Client: The target is the bifunctional pyr operon transcriptional regulator/uracil phosphoribosyltransferase PyrR, from Pseudomonadota.

Target sequence: MSPLPDSLPDAEAQCRQLADLIRPQLANQPALVGIYSGGAWIAERLRELLNLPEEIGLIDVSFYRDDFAEKGLHPQCKPTVIPFDVEGRHLILVDDVLYTGRTTRAAINELFDYGRPASVELAVLADRGGRELPVAATYGVWDVELSDGQNLVLGKQDNGQLAWRLEHA

Starting minibinder: RPLLEMPAEEKTREEQEMRFWAQAFEPAVKDAQGRDLYAQLLAAKSFAEVNAVMESEEFKAYMRAQ

Computed backbone of the complex, before any changes:
Amino acid sequence: MSPLPDSLPDAEAQCRQLADLIRPQLANQPALVGIYSGGAWIAERLRELLNLPEEIGLIDVSFYRDDFAEKGLHPQCKPTVIPFDVEGRHLILVDDVLYTGRTTRAAINELFDYGRPASVELAVLADRGGRELPVAATYGVWDVELSDGQNLVLGKQDNGQLAWRLEHA
Amino acid sequence: RPLLEMPAEEKTREEQEMRFWAQAFEPAVKDAQGRDLYAQLLAAKSFAEVNAVMESEEFKAYMRAQ
Repeated sequence: MSPLPDSLPDAEAQCRQLADLIRPQLANQPALVGIYSGGAWIAERLRELLNLPEEIGLIDVSFYRDDFAEKGLHPQCKPTVIPFDVEGRHLILVDDVLYTGRTTRAAINELFDYGRPASVELAVLADRGGRELPVAATYGVWDVELSDGQNLVLGKQDNGQLAWRLEHA
Repeated sequence: RPLLEMPAEEKTREEQEMRFWAQAFEPAVKDAQGRDLYAQLLAAKSFAEVNAVMESEEFKAYMRAQ
């Protein structure tokens, strides 16, 4: 893990770097599945950069909040959309930041509702460590250590460009 | 390496998903505590039991120490 740099990296450049890592591995004709919201934006960039023919899949995992039943919340779930056959397919699951692995686990659980993929790989822009599950990124471009209370957040600017910001809890 | 590779022969989806997590954990087994956690994953008879092991503080702390 590297310390947090003085200026945050260019997220659009990181998407290009991530595409370059994936490009040599396209023999299996993978389909992309983005985890809302940051992963969905990254997956669409990757689809364009890699010239992949299929629309991306989209998964929302916000439904798995710990306080859901106790607080009586009505989550605003975004629709899961998988516009290709999952059965026997090689998939690349895409997210912005890998932390505990819980988001990845939730996304994998939901994919099983659509079929049994041949494989699932994970692509992320940032890995901040802190795993609580045995999950690792297959493709990643930035290993970073954050201080307690810090979060990396991927946003979309008014001009459509992806950008990082640092938040404190 | 991929997070998930489905075997050519399998039992139910639940049984395969349970085995996946045991297999994913195996490389982290470095000591007696890891072997005990691995044994608990292998002994699980349902996804709920696998989940209970992985949600335990002992499991989370072990993973954080890796």

Consultant: All structures and binding changes here are computed predictions, with no measurement to confirm them.

Client: What does the first step, E17L in the binder, do?

Consultant: Its predicted effect is strongly positive, and it becomes the reference. Glu17, in the binder's first helix, lies against target Phe112; leucine keeps that contact and also reaches target Asn109. Nearby, binder Trp21 gains a hydrogen bond to Asn109, though binder Arg13 loses its salt bridge with target Asp113. A nonpolar side chain probably suits the aromatic ring better than a carboxylate, which is costly to shield from water.

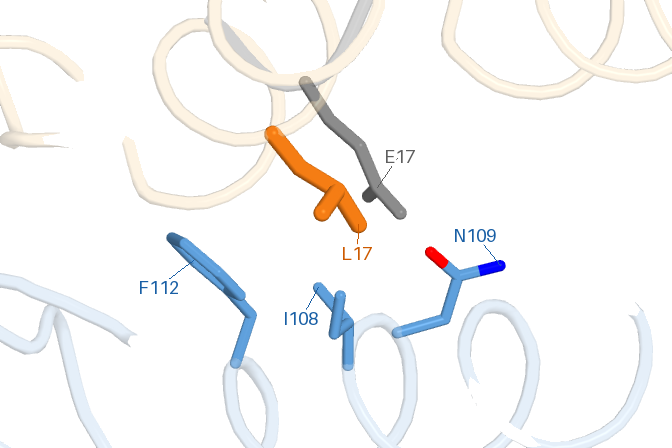
E17L, with the old side chain gray, the new one orange, and target Ile108, Asn109 and Phe112 blue. Throughout, dashed lines are the polar contacts of just the one model drawn; only those that persist from model to model count as bonds in the text.

Client: And R13Y, in the same helix?

Consultant: The predicted effect is strongly negative, so arginine stays. Tyrosine touches target Phe112 and hydrogen-bonds to target Glu87, but gives up arginine's hydrogen bond to the target's Asp113 backbone. The rigid ring may fit poorly, though the contacts alone don't explain so large a drop.

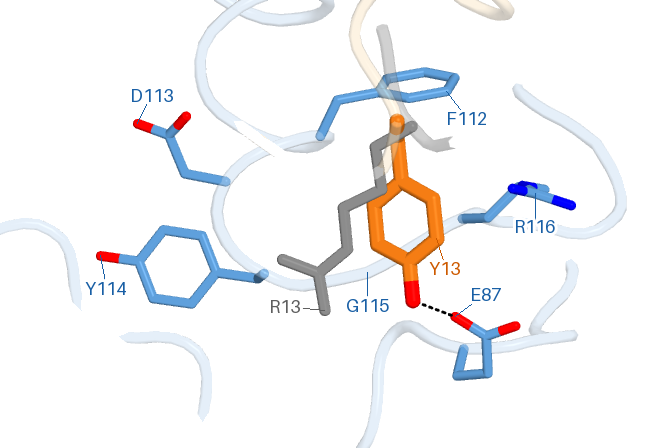
R13Y beside target Glu87, Phe112, Asp113 and Arg116.

Client: What about F20Y/A24L?

Consultant: The pair is negative in the predictions and is not kept. Binder Phe20 touches target Ile108, and tyrosine adds target Phe112 and Val120; binder position 24 meets target Pro134 either way. A buried hydroxyl or a crowded leucine could outweigh the added contact, but neither substitution is tested alone.

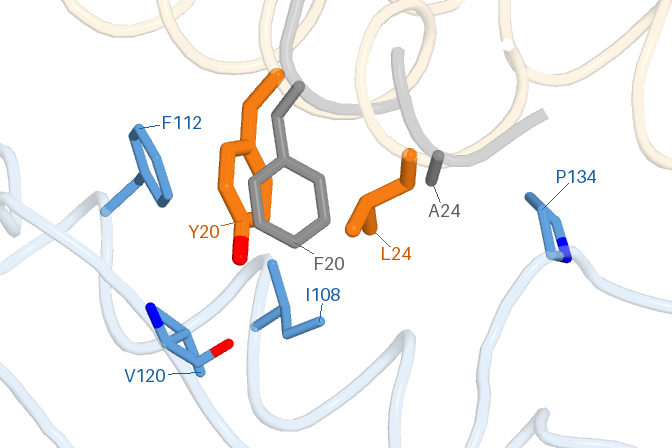
F20Y/A24L with target Ile108, Phe112, Val120 and Pro134.

Client: How does M6R fare?

Consultant: Predicted binding is essentially unchanged, and the reference stands. Met6, in the binder's opening loop, shares a backbone hydrogen bond with target Ala118, whereas arginine finds no lasting partner. That attachment appears dispensable.

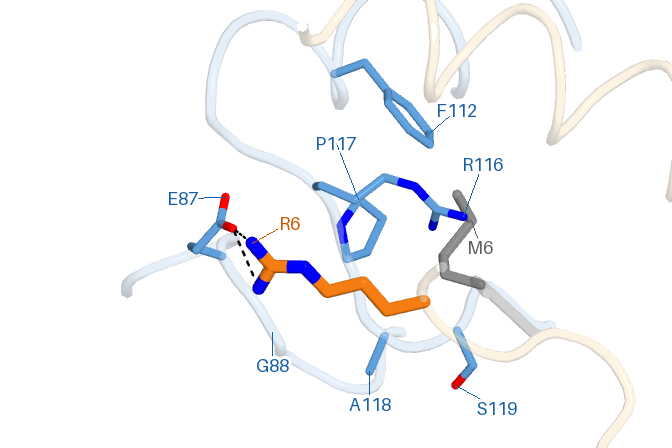
M6R near target Arg116, Pro117 and Ala118.

Client: What happens with F47M, in the third helix?

Consultant: The computed effect is positive, making this the reference. Binder Phe47 rests against target Asn109, which methionine only grazes, and binder Glu55 loses a salt bridge with target Arg102. These losses don't explain the gain; perhaps the flexible side chain lets the binder's helices settle more comfortably.

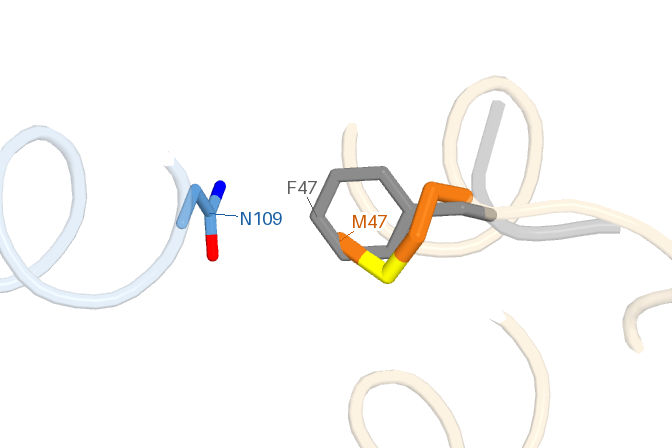
F47M next to target Asn109.

Client: And Q16M/E55K together?

Consultant: They come out neutral in the predictions, so neither is retained. Methionine keeps binder Gln16's contact with target Arg116 and adds target Phe112. Lysine replaces a salt bridge to target Arg105 with two positive charges close together. A packing gain may offset the repulsion, or both may matter little.

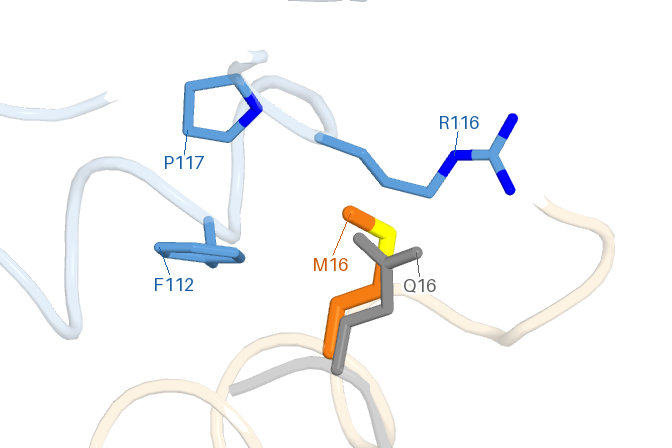
Q16M with target Phe112, Arg116 and Pro117.

Client: What does R1T do?

Consultant: It has no appreciable predicted effect, and the reference holds. Binder Arg1 only brushes target Thr138, and threonine makes no consistent contact, so this end of the chain probably contributes little.

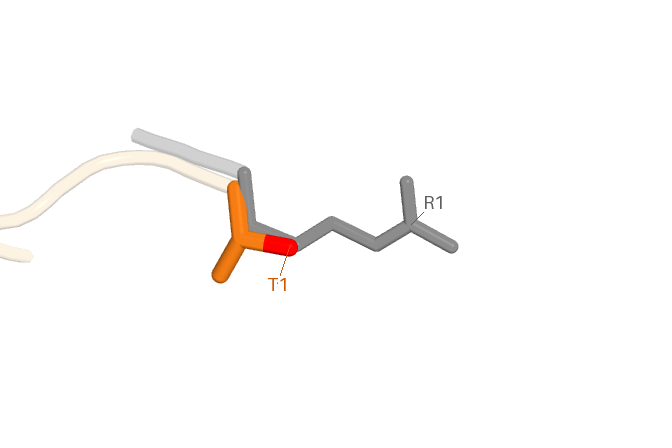
R1T, with no target residue near enough to draw.

Client: How about K11Y/M54V?

Consultant: This step has a strongly negative predicted effect and is dropped. Binder position 11 keeps its backbone hydrogen bond to target Arg116, and valine, like Met54 in the binder's third helix, touches target Arg105 and Leu133. The partners offer no explanation. Short, branched valine may fill the space poorly or weaken the helix, but tyrosine could also be responsible.

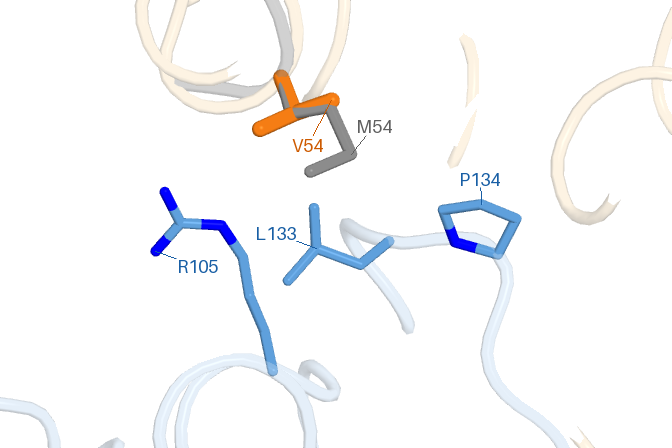
M54V beside target Arg105, Leu133 and Pro134.

Client: What comes of L17M?

Consultant: The modelled effect is negative, so leucine remains. Both side chains reach target Asn109 and Phe112. Leucine's shape may fit them more closely, and methionine has more flexibility to lose on binding.

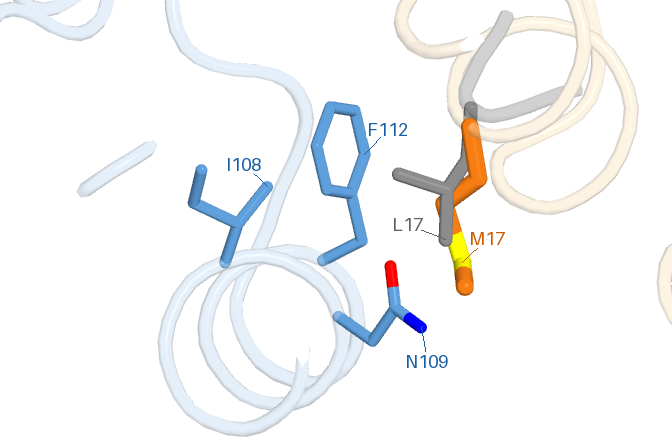
L17M with target Ile108, Asn109 and Phe112.

Client: And L17I/F25L?

Consultant: Here too the prediction is negative, leaving the reference in place. Isoleucine still meets target Asn109 and Phe112, and binder position 25 still meets target Pro134. Aromatic rings stack well on proline, and isoleucine favors helices less than leucine does, so either substitution could carry the cost. Binder Lys11 and Arg13 also lose their hydrogen bonds to the target.

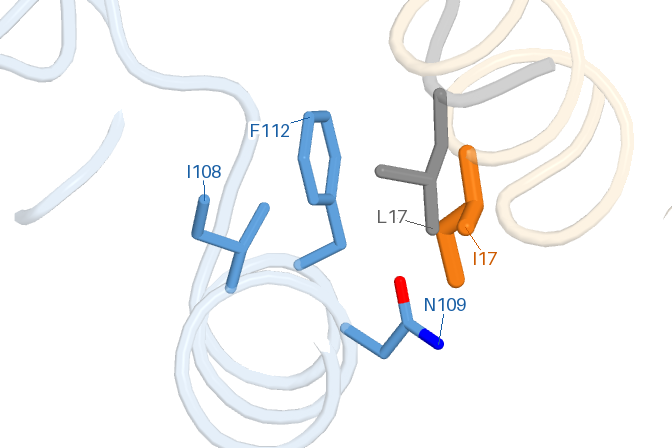
L17I with target Ile108, Asn109 and Phe112.

Client: Where does Q16D/M63N lead?

Consultant: To a strongly negative predicted effect, so it is set aside. Aspartate adds a salt bridge to target Arg116. Met63, in the binder's fourth helix, lies along target Glu132, Leu133 and Pro134; asparagine keeps those neighbors and hydrogen-bonds to the Glu132 backbone. The new polar bonds may not repay the loss of surrounding water and of methionine's nonpolar bulk, though the two substitutions cannot be separated.

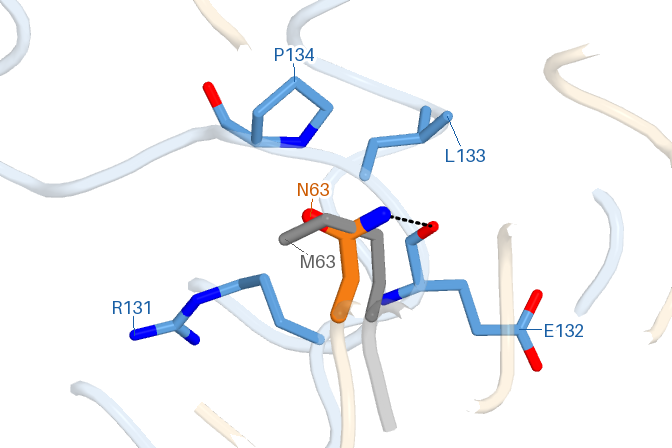
M63N along target Arg131, Glu132, Leu133 and Pro134.

Client: What about R13Y/W21I?

Consultant: The computed effect is strongly negative, and the reference is unchanged. The variant cannot be placed reliably on the target, so its contacts are unknown. In the reference, binder Trp21 spans target Arg105, Ile108, Pro134 and Val135 and hydrogen-bonds to target Asn109. Isoleucine lacks both that breadth and the ring NH, but R13Y is already very unfavorable alone, leaving W21I's share uncertain.

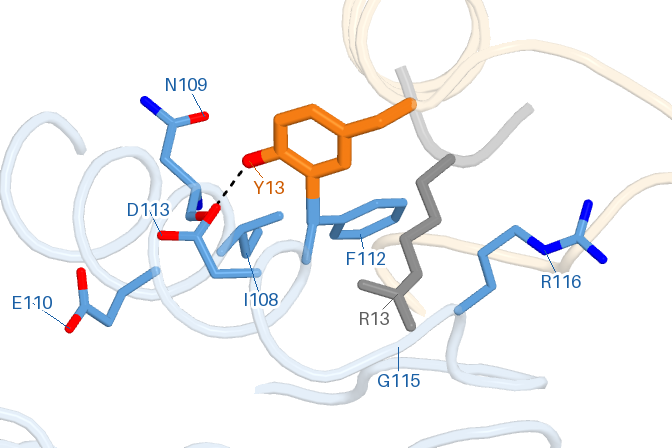
R13Y near target Phe112, Asp113, Gly115 and Arg116.

Client: How does K11L/E55D turn out?

Consultant: Its predicted effect is positive, and both substitutions join the reference. Binder position 11 keeps its backbone hydrogen bond to target Arg116, while the shorter Asp55 preserves the salt bridge to target Arg105 with less packing. Binder Gln16 and Phe20 now touch target Phe112, and Gln16 hydrogen-bonds to the target's Pro117 backbone. Removing a positive charge near Arg116 may help, as may a less flexible acid, but the credit belongs to the pair.

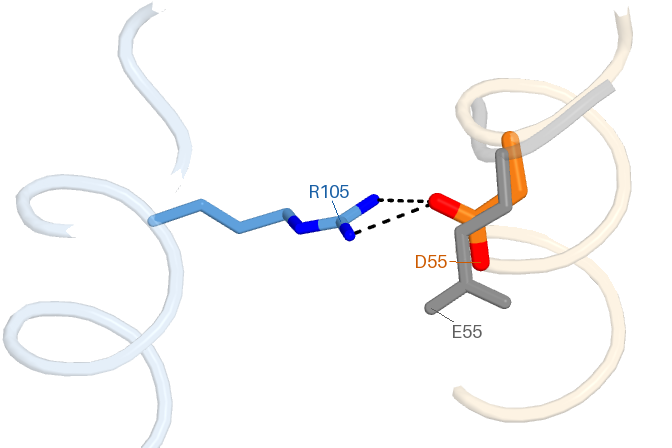
E55D beside target Arg105.

Client: And A24S/D55T?

Consultant: That is strongly negative in the predictions and goes no further. No dependable bound arrangement emerges. In the reference, binder Ala24 sits against target Pro134 and binder Asp55 pairs with target Arg105. Serine would bring a hydroxyl to a nonpolar contact, and threonine would remove the charge; either might do the damage.

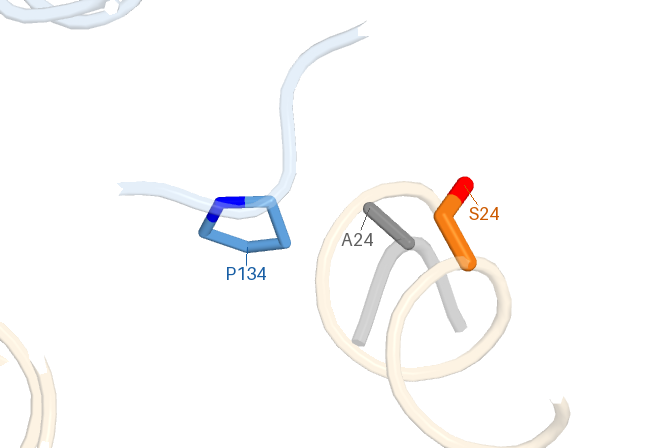
A24S near target Pro134, with the variant overlaid on the reference's pose.

Client: What does R13P do?

Consultant: The predicted effect is neutral, so Arg13 stays in the binder. Proline touches target Arg116 but loses the contact with target Gly115 and the hydrogen bond to the target's Asp113 backbone. That bond therefore seems unnecessary, and proline is often tolerated near the start of a helix.

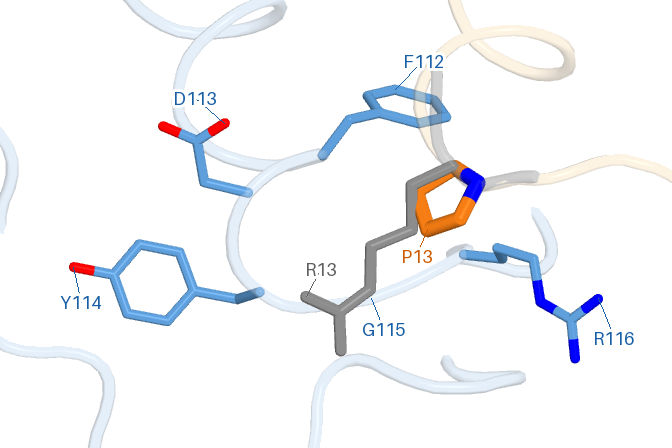
R13P with target Asp113, Gly115 and Arg116.

Client: And R13V?

Consultant: Predicted binding again holds level, and the reference stands. Valine touches target Phe112 and Arg116, without arginine's hydrogen bond. Since two small residues are tolerated, tyrosine's penalty more plausibly comes from its bulky ring than from losing arginine.

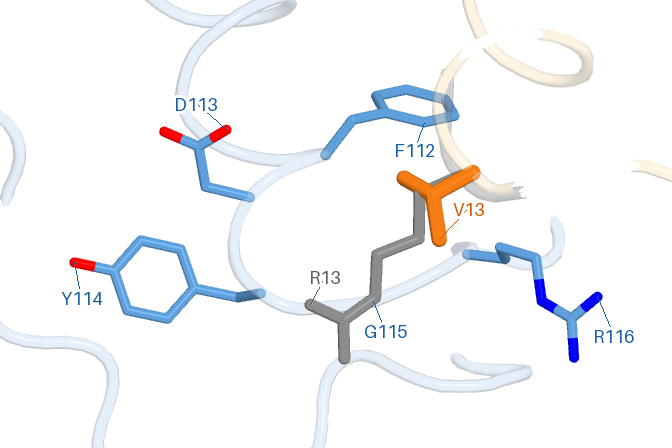
R13V with target Phe112, Asp113 and Arg116.

Client: Which design is best overall?

Consultant: The one carrying K11L/E17L/F47M/E55D. Its predicted binding is far better than the start's, and its interface is modelled with confidence.

Final sequence: RPLLEMPAEELTREEQLMRFWAQAFEPAVKDAQGRDLYAQLLAAKSMAEVNAVMDSEEFKAYMRAQ

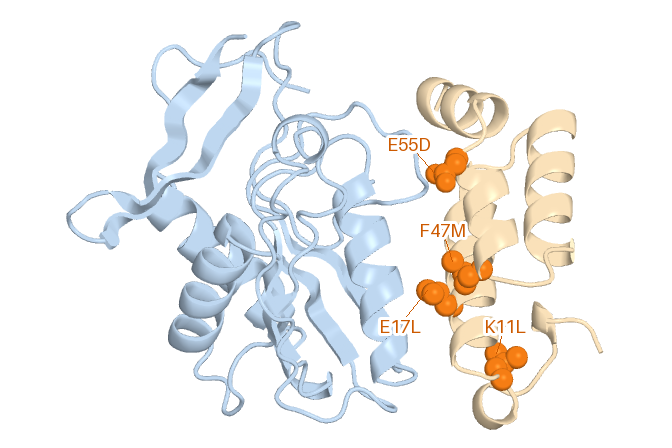
The final complex, with the target pale blue, the binder pale orange and the side chains that differ from the start as orange spheres.

Client: So what does this target want from a binder?

Consultant: The predictions favor nonpolar cover over two target patches. Around target Ile108, Asn109 and Phe112, the binder uses Leu17, Phe20 and Trp21, with leucine preferred over glutamate or methionine at 17. Around target Pro134, it uses Trp21, Ala24, Phe25, Met54, Phe59 and Met63. Keeping the aromatics, small alanine and long methionines there looks best, though that rests on contacts and paired substitutions.

Elsewhere in the binder, they favor methionine over phenylalanine at 47, and Leu11 together with Asp55 facing target Arg105. Positions 1 and 6 appear tolerant. They disfavor tyrosine at 13 and, less certainly, polar replacements at 24 and 63. Added contacts or hydrogen bonds do not by themselves mean stronger predicted binding.